The target is a bacterial protein of the DUF1841 family, or possibly one domain of it: MHYDPFEVPDPKSWLALDEQERLDLTRDYHRRARIRVPNGAEELHALFHTVVETQIALGDATPAQRTAKRLMDEGLDRHEAIHAIGSVLAEHIHDLMTKPHPSGNRNPAYFAALENLTAESWRQSG

The starting design is an 88-residue minibinder: RKLFEKVAEEIPELLKHAPRGSKSYGGRFRVVEEEAEDDVFLTVIALLIRFVMRKIKKVGDKEEKDKLIKALERLEEIYNELLEEAKQ

In silico complex, binder last:
């Protein structure tokens, strides 16, 4: 299987891989595309790609698939849509790691943030 | 420069300064794998635990290794707290 963020992977094929296989595919893409992430964080960046693509492959279980479609309808390419969704996730992970007492199911807050994400808000954040 | 890339730059730095955990790291990794599939945040934390464990195996400098072990303990603490709440 070959990973390209501009193409939608077959959901059943993607979900049949284990997490290490998905991570290897996303790292291979970033290496082939010569993408550089500051501070040598290429593997961590690929990790977030893997998580977002898995959420999309799960269909209606999260808002990720419809958010990606909506962002592309608003003018982002698919790679940009994945980055926008990943940035929302990364902010929630950052908050979780920095709080002294992590608690509660944070899924509803993350899902609400995805529903509020727009191509305009993503462009302004860069 | 995108916000995702900026936030991703900060996560490795936070891993260096994570509060000290309390338990051995090897045994908990197996439990994490079995439960990771049901939740977005449990899944992401499980992947971060695997990432840090791989870094620990590759890092030769003792001081950096000790920092990564502390980050692993923090990640395991977070995972276990989220897992316990999900079971309620």
């Amino acid at each position: 299987m070959h990973y390209d963020p501009f193409e939608v992977p077959d959901p059943k094929s993607w979900l049949a891989l284990d997490e290490q296989e998905r991570l290897d595919l996303t790292r291979d893409y970033h290496r082939r595309a010569r993408i550089r992430v500051p501070n040598g964080a290429e593997e961590l960046h690929a990790l977030f790609h893997t998580v977002v693509e898995t959420q999309i492959a799960l269909g209606d279980a999260t808002p990720a698939q419809r958010t990606a479609k909506r962002l592309m309808d608003e003018g982002l390419d698919r790679h940009e849509a994945i980055h926008a969704i990943g940035s929302v996730l990364a902010e929630h992970i950052h908050d979780l790691m920095t709080k002294p007492h992590p608690s509660g199911n944070r899924n509803p807050a993350y899902f609400a943030a995805l529903e509020n994400l727009t191509a305009e808000s993503w462009r302004q954040s860069g | 420069r995108k916000l995702f890339e900026k936030v991703a730059e900060e996560i490795p730095e936070l891993l260096k300064h994570a509060p000290r955990g309390s338990k051995s790291y090897g045994g908990r990794f197996r439990v994490v794998e079995e439960e990771a599939e049901d939740d977005v945040f449990l899944t992401v934390i499980a992947l971060l635990i695997r990432f840090v464990m791989r870094k620990i195996k590759k890092v030769g400098d003792k001081e950096e290794k000790d920092k990564l072990i502390k980050a692993l303990e923090r990640l395991e603490e977070i995972y276990n707290e989220l897992l316990e709440e999900a079971k309620q």

The site is mostly helical. The binder's helix 1 lays Phe4, Val7 and Ile11 against target Leu44, His45, Phe48 and Ala90. Helix 3 runs from Val40 and Phe41, near target Tyr110, to Arg50 and Arg54, which pair with target Glu19 and Glu43. Helix 4 rests on the target stretch from Leu96 to Gly104.

All structures and outcomes here are computed, and none has been measured in an experiment. Every mutation is in the binder, and each mutant is compared with the parent sequence, meaning the best design up to that point.

The first mutant, p.Leu47Arg in helix 3, leaves the modelled interface about as good as before. Arginine keeps the leucine's packing against target Glu19 and the target's own Leu47, and adds a salt bridge to Glu19. Meanwhile binder Arg50 loses its hydrogen bond to target Gln20, so the gain may simply be offset. The parent keeps leucine.

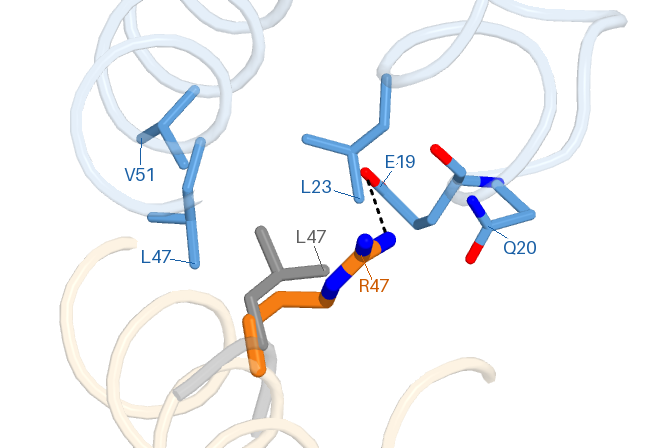
The p.Leu47Arg mutation near target Glu19, Gln20 and Leu47, with the old side chain gray, the new one orange and target residues blue. These views use one predicted model apiece and draw its polar contacts as dashes; only those that persist from model to model count as bonds in the text.

Near the start of helix 1, p.Leu3Tyr is expected neither to help nor to hurt. Leucine packs on target Ser87, and the larger ring also reaches Trp122, Ser125 and Gly126. Binder Leu15, Val40 and Arg50 give up contacts elsewhere, however. Covering more surface at one spot need not improve the whole, and the mutation is dropped.

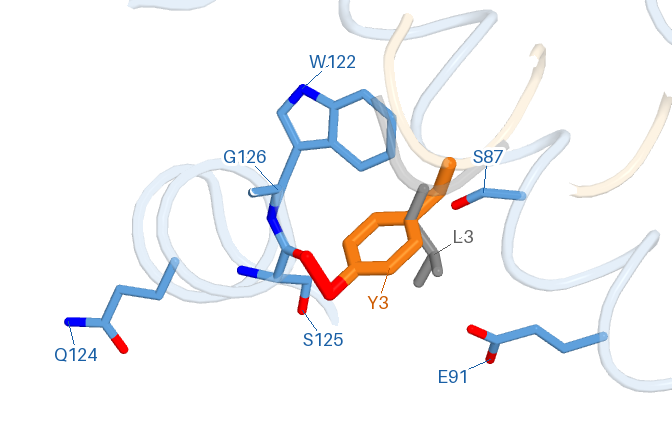
The p.Leu3Tyr mutation beside target Ser87, Trp122, Ser125 and Gly126.

Together, p.Leu15Ile, p.Asp39Glu and p.Val40Pro make no appreciable difference to predicted binding. Ile15 only grazes target Met97, where leucine packed, while Glu39 preserves the loop's hydrogen bond to target Asn107. Pro40, at the head of helix 3, retains valine's contacts with target Tyr110 and Phe111 and makes a backbone hydrogen bond to Gln55. The parent stays as it is.

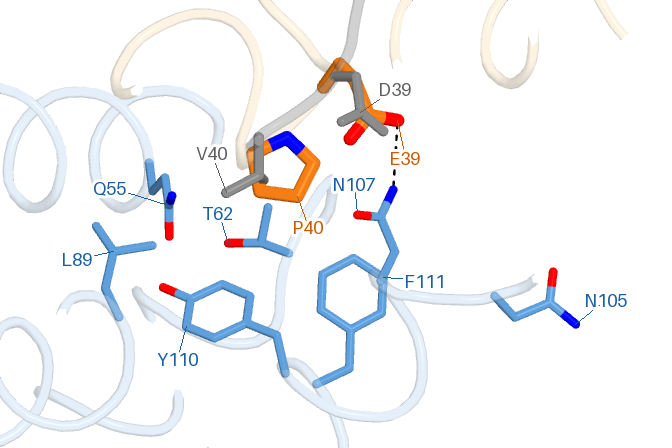
The p.Val40Pro and p.Asp39Glu mutations with target Gln55, Asn107, Tyr110 and Phe111.

A mutant carrying p.Glu10Asp and p.Leu48Gln is less likely to bind, by the model, and cannot be placed reliably on the target. In the parent, Glu10 just brushes target His94, and Leu48 lies lightly against target Leu44, Leu47 and Ile93. A polar amide may be costly in such greasy surroundings, though the shortened acid could also contribute. Neither is kept.

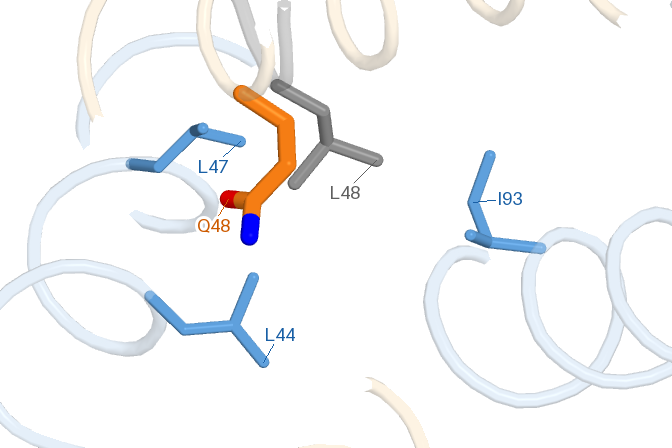
The p.Leu48Gln mutation near target Leu44, Leu47 and Ile93.

With p.Glu5Lys, p.Leu48Gln and p.Ile78Ala, the modelled interface deteriorates sharply, and again no trustworthy pose emerges. Glu5 had little contact with target His45, but Ile78 in helix 4 packed on target Leu96 and Met97, which alanine is probably too short to do. Gln48 is common to this mutant and the previous one, making it a suspect without isolating it. All three are discarded.

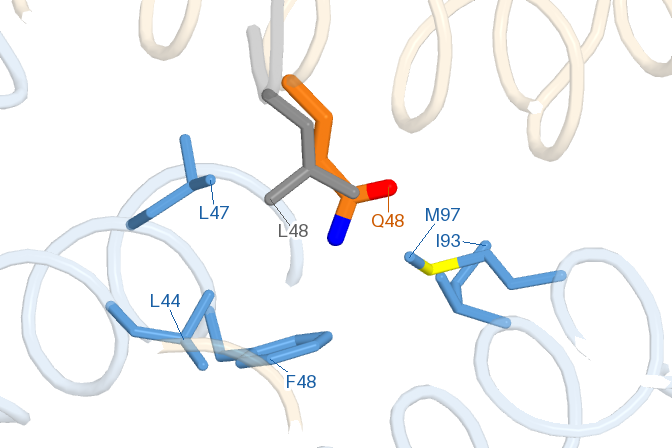
The p.Leu48Gln mutation among target Leu44, Leu47, Phe48, Ile93 and Met97.

The pair p.Ala8Val and p.Thr43Tyr is predicted to boost binding. Both replace small residues that scarcely reach the target. Val8 in helix 1 packs on target Leu44, His45 and Phe48, while Tyr43 in helix 3 lies against target Val51 and Thr54 and hydrogen-bonds to Glu19. Filling underused space is a plausible explanation, though the credit cannot be divided. Binder Arg50 loses its salt bridge to target Glu19, apparently an affordable loss. This mutant becomes the parent sequence.

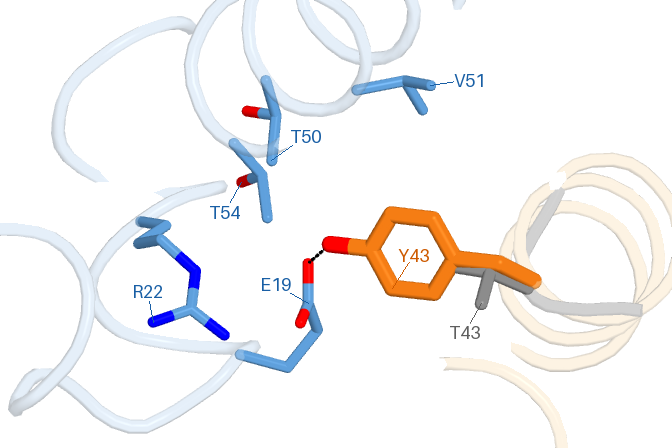
The p.Thr43Tyr mutation with target Glu19, Val51 and Thr54.

Combining p.Val8Ala, p.Leu47Phe and p.Glu85Met is expected to hurt. Returning to alanine surrenders the packing on target His45 and Phe48 and leaves only a faint touch on Leu44. Phe47 adds target Glu43 to the leucine's contacts, and Met85, like the glutamate, hardly engages the target. The pose shifts, and binder Tyr43 leaves target Thr54. The result fits a useful role for Val8 without proving one, and the parent is retained.

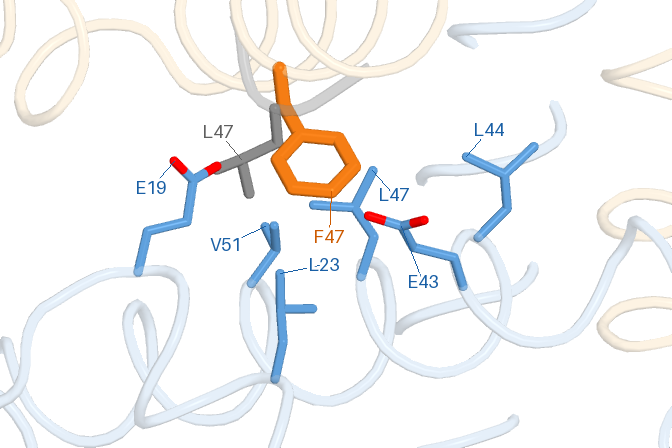
The p.Leu47Phe mutation beside target Glu19, Glu43 and Leu47.

The loop mutation p.Pro19Leu is predicted to diminish binding. Neither residue makes steady contact with the target, so direct contacts do not explain this. Proline restricts the backbone and may help position the preceding helix, since binder Val8 and Pro12 lose contact with target His45 and Leu44, respectively. Pro19 stays.

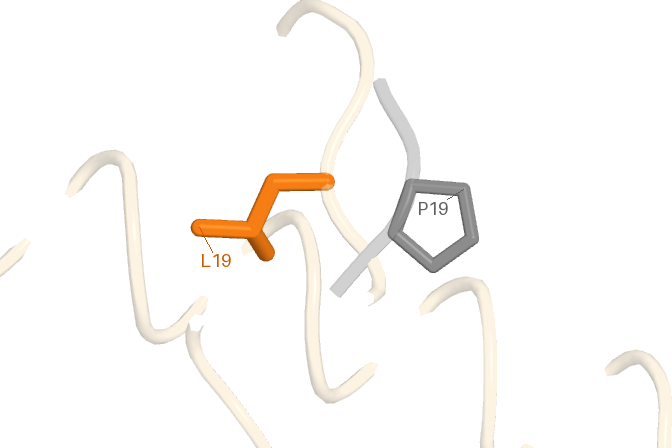
The p.Pro19Leu mutation, with no target residue close enough to be drawn.

A mutant with p.Leu3Lys and p.Phe41Leu is about as likely to bind as its parent, by the model. Lys3 trades packing on target Ser87 for a salt bridge to Glu91 and contact with Trp122 and Ser125. The smaller Leu41 loses target Ile93 and Tyr110 but still meets His92 and Arg106, and its backbone hydrogen-bonds to Asn107. The effects may cancel or may both be small. Neither mutation is carried forward.

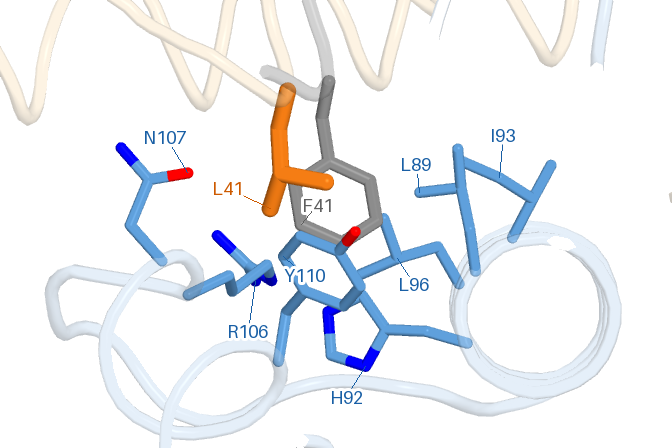
The p.Phe41Leu mutation among target His92, Ile93, Arg106, Asn107 and Tyr110.

On introducing p.Leu82Asp into helix 4, the modelled interface deteriorates. Leucine packs on target Leu96, whereas aspartate forms a salt bridge with Arg106. Binder Ile45 and Ile78 also lose their packing on target Leu96 and Met97, respectively. An exposed ion pair competes with water and probably cannot repay the disruption of this hydrophobic cluster. Leu82 remains.

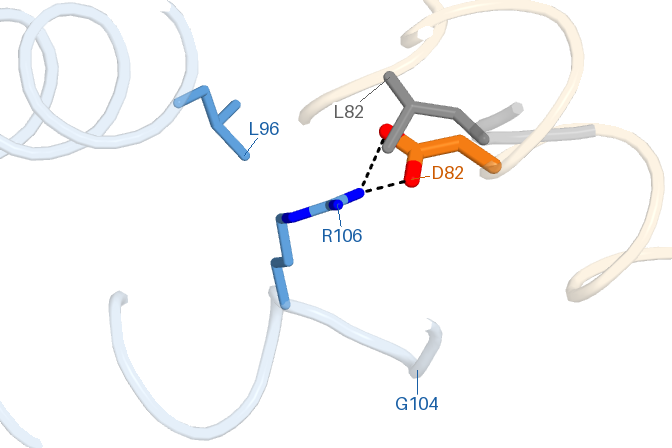
The p.Leu82Asp mutation with target Leu96, Gly104 and Arg106.

The combination of p.Glu10Ala, p.Val40Pro and p.Val44Thr is expected to help. Ala10 packs on target Met97, where glutamate only skimmed His94. Pro40 keeps valine's contacts with target Gln55, Tyr110 and Phe111, and proline is generally well suited to the start of a helix. Thr44 retains target Ile93 and exchanges Val51 and Leu89 for Phe48. The pose shifts, with binder Glu37 and Tyr43 gaining a salt bridge and a hydrogen bond to target Arg22.

Pro40 also appeared in an earlier mutant that brought no gain, so the benefit may depend on its companions or on the new seating. All three mutations enter the parent sequence.

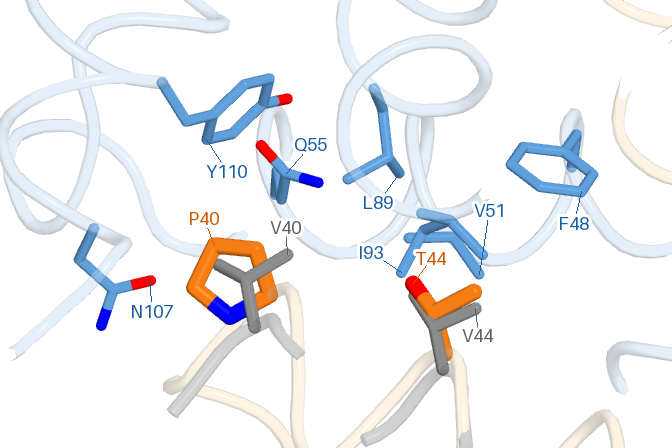
The p.Val40Pro and p.Val44Thr mutations near target Phe48, Gln55, Ile93 and Tyr110.

With p.Pro12Leu in helix 1, the design is more likely to bind, by the model. Proline has no steady target contact in the current parent, while leucine packs on target Asn39 and Ala41. Nearby, binder Phe4, Val7 and Val8 gain contacts with target Ser87, Glu91 and Phe48, respectively. Leucine also restores a backbone NH within the helix, so both a more regular helix and added packing may contribute. This is the new parent sequence.

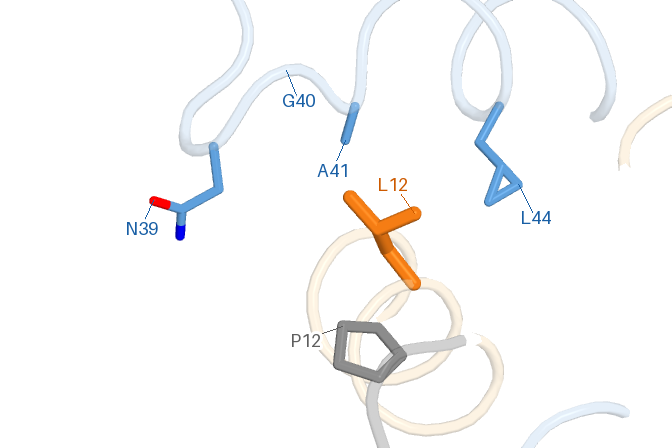
The p.Pro12Leu mutation beside target Asn39 and Ala41, with the old binder laid onto the new pose.

Predicted binding holds steady under p.Val7Met, p.Leu15Ile and p.Phe41Tyr. Met7 adds target His94 to valine's contacts with Ala90 and Glu91, while Ile15 again loosens the contact with target Met97. Tyr41 keeps the ring's packing, extends it to target Leu96 and Asn107, and hydrogen-bonds to the backbone of Arg106. These additions bring no net advantage, and the parent is unchanged.

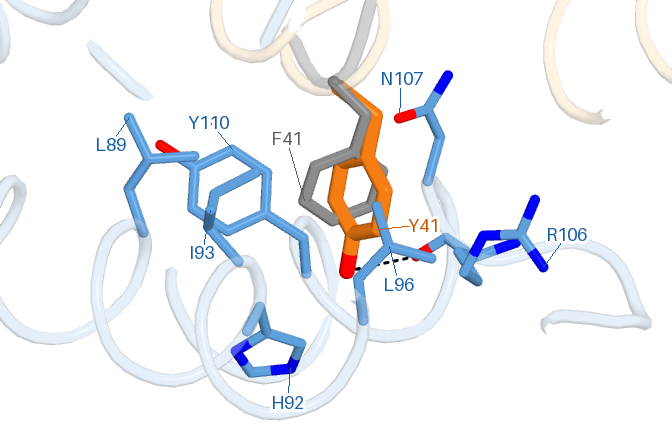
The p.Phe41Tyr mutation with target His92, Leu96, Arg106, Asn107 and Tyr110.

The set p.Glu5Lys, p.Phe41Leu and p.Thr44Ile is predicted to diminish binding. Lys5 packs on target His45, which glutamate hardly reached, and Leu41 loses target His92 and Tyr110. Ile44 spreads beyond threonine's contacts to target Leu47, Val51 and Leu89, but binder Leu3, Val7 and Ile11 each lose a contact. Extra bulk at position 44 might unsettle helix 1, although the cause is not isolated, and Leu41 was tolerated in different company. The set is rejected.

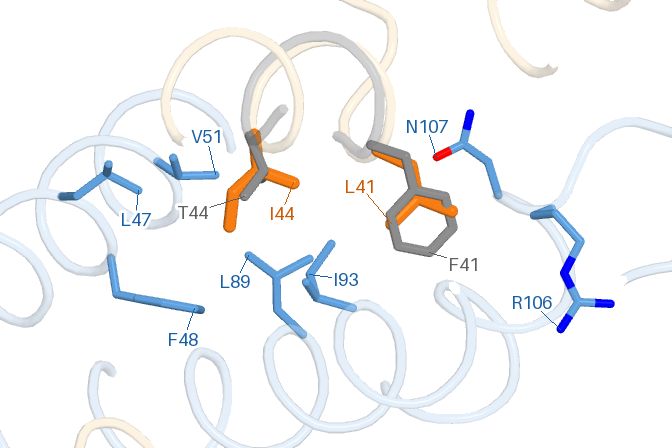
The p.Phe41Leu and p.Thr44Ile mutations near target Phe48, Val51, Leu89, Ile93 and Arg106.

The isomer swap p.Leu12Ile is expected to hurt. Isoleucine keeps target Ala41 but exchanges Asn39 for Leu44. It branches closer to the backbone and favors helices less than leucine does. Taken with the proline result, this suggests that position 12 benefits from a good helix former that reaches target Asn39. Leucine is retained.

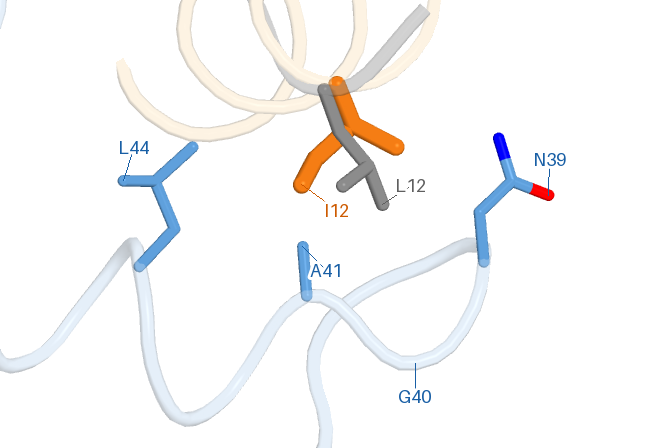
The p.Leu12Ile mutation beside target Asn39, Ala41 and Leu44.

One residue earlier, p.Ile11Leu makes the design less likely to bind, by the model. Isoleucine sits among target Leu44, Phe48, Ala90, Ile93, His94 and Met97, and leucine loses Ala90 and Met97. The two side chains have the same size and similar hydrophobicity, so fit to this pocket probably decides the matter. Neighboring positions can thus prefer opposite isomers, and Ile11 stays.

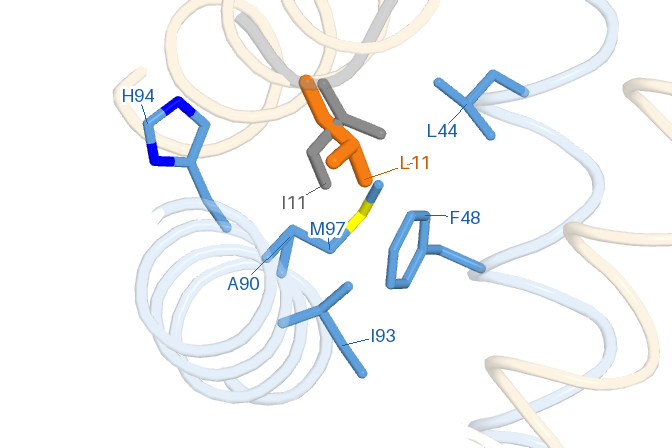
The p.Ile11Leu mutation among target Leu44, Phe48, Ala90, Ile93, His94 and Met97.

The charge reversal p.Glu85Arg in helix 4 has no clear effect on the modelled interface. Glutamate packs on target Ser103 and hydrogen-bonds to the backbone of Gly104, whereas arginine merely rests on Gly104. That hydrogen bond to a target loop appears to matter little. The parent keeps glutamate.

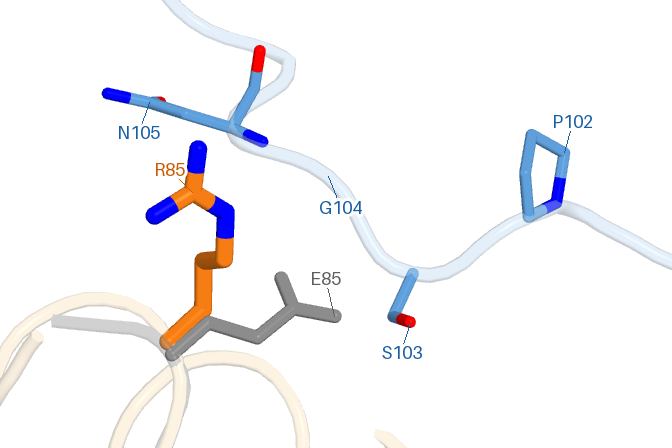
The p.Glu85Arg mutation beside target Ser103 and Gly104.

Together, p.Val8Phe and p.Glu9Tyr are predicted to diminish binding greatly. Phe8 keeps target His45 and Phe48 but swaps Leu44 for Ala90. Tyr9 reaches target Pro38 and Ala41, where glutamate had no steady partner. Binder Phe4 loses target Phe48, and binder Leu3 loses target Ser87 and Trp122. The ring at position 8 may crowd Phe4 out of place, though Tyr9 could share the blame. Both are discarded.

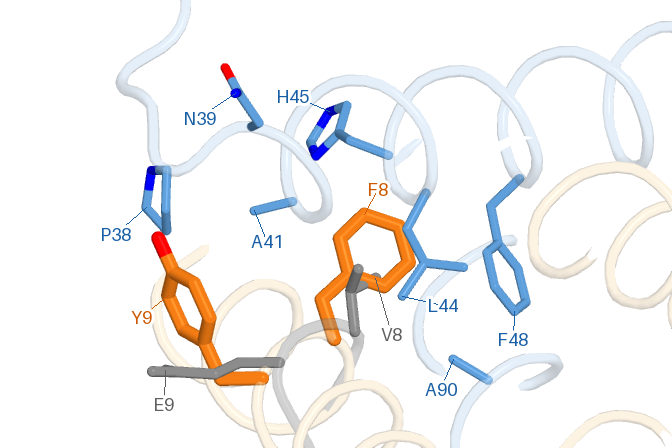
The p.Val8Phe and p.Glu9Tyr mutations with target Pro38, Ala41, Leu44, His45, Phe48 and Ala90.

With p.Phe4Met and p.Glu9Asp, the modelled interface deteriorates. Methionine touches the same target residues as phenylalanine, namely His45, Phe48, His83, Gly86 and Ser87, and Asp9 only grazes target Ala41, so the contacts offer little explanation. A flexible chain may fill the pocket less well than a rigid ring, or aspartate may weaken the helix. The parent stands.

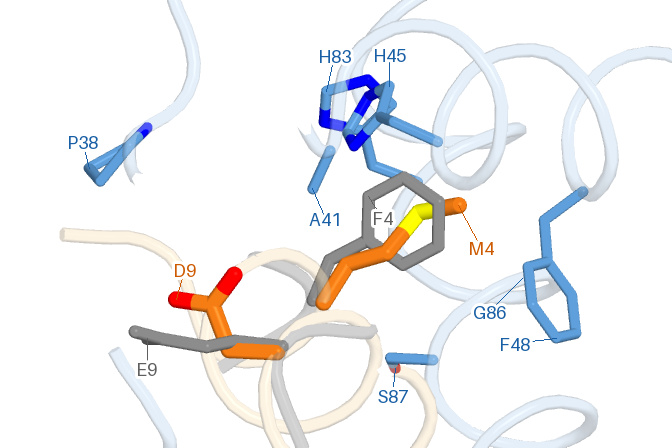
The p.Phe4Met and p.Glu9Asp mutations near target Ala41, His45, Phe48, His83 and Ser87.

The best design overall carries p.Ala8Val, p.Glu10Ala, p.Pro12Leu, p.Val40Pro, p.Thr43Tyr and p.Val44Thr. By the model, it is far more likely to bind than the starting design, and its interface is predicted with confidence.

Its sequence is: RKLFEKVVEAILELLKHAPRGSKSYGGRFRVVEEEAEDDPFLYTIALLIRFVMRKIKKVGDKEEKDKLIKALERLEEIYNELLEEAKQ

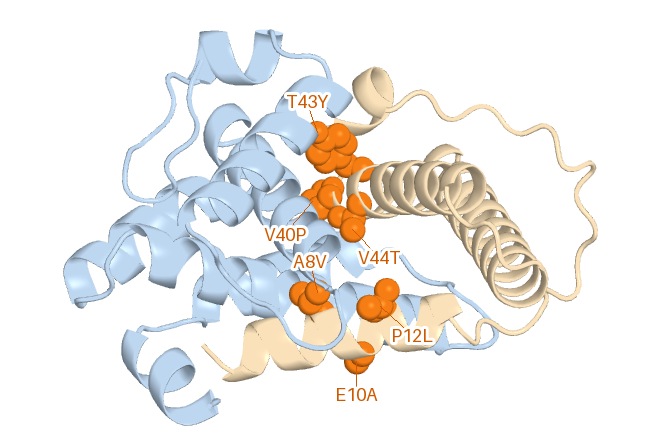
The final complex, with the target pale blue, the binder pale orange and side chains that differ from the start shown as orange spheres.

For this target, the predictions favor closely fitted hydrophobic side chains along the binder's helix 1. The clearest cases, each tested by single mutations, are Ile11 in the pocket lined by target Leu44, Phe48, Ile93 and Met97, and Leu12 against target Asn39 and Ala41. Evidence from combined mutations also supports an aromatic ring at position 4 and the moderate bulk of valine at position 8, both against target His45 and Phe48.

On helix 3, the favored arrangement has Pro40 and an aromatic residue at 41 by target Tyr110, Tyr43 hydrogen-bonding to target Glu19 and Arg22, and a compact Thr44 against target Phe48 and Ile93, though none of these was tested alone. Binder positions 48, 78 and 82 appear best left hydrophobic, with the latter two covering target Leu96, and the loop is better with Pro19. Positions 3, 47 and 85 accept quite different side chains with little predicted change. The predictions argue against proline within helix 1 at position 12, paired large rings at 8 and 9, and giving up hydrophobic packing for a salt bridge.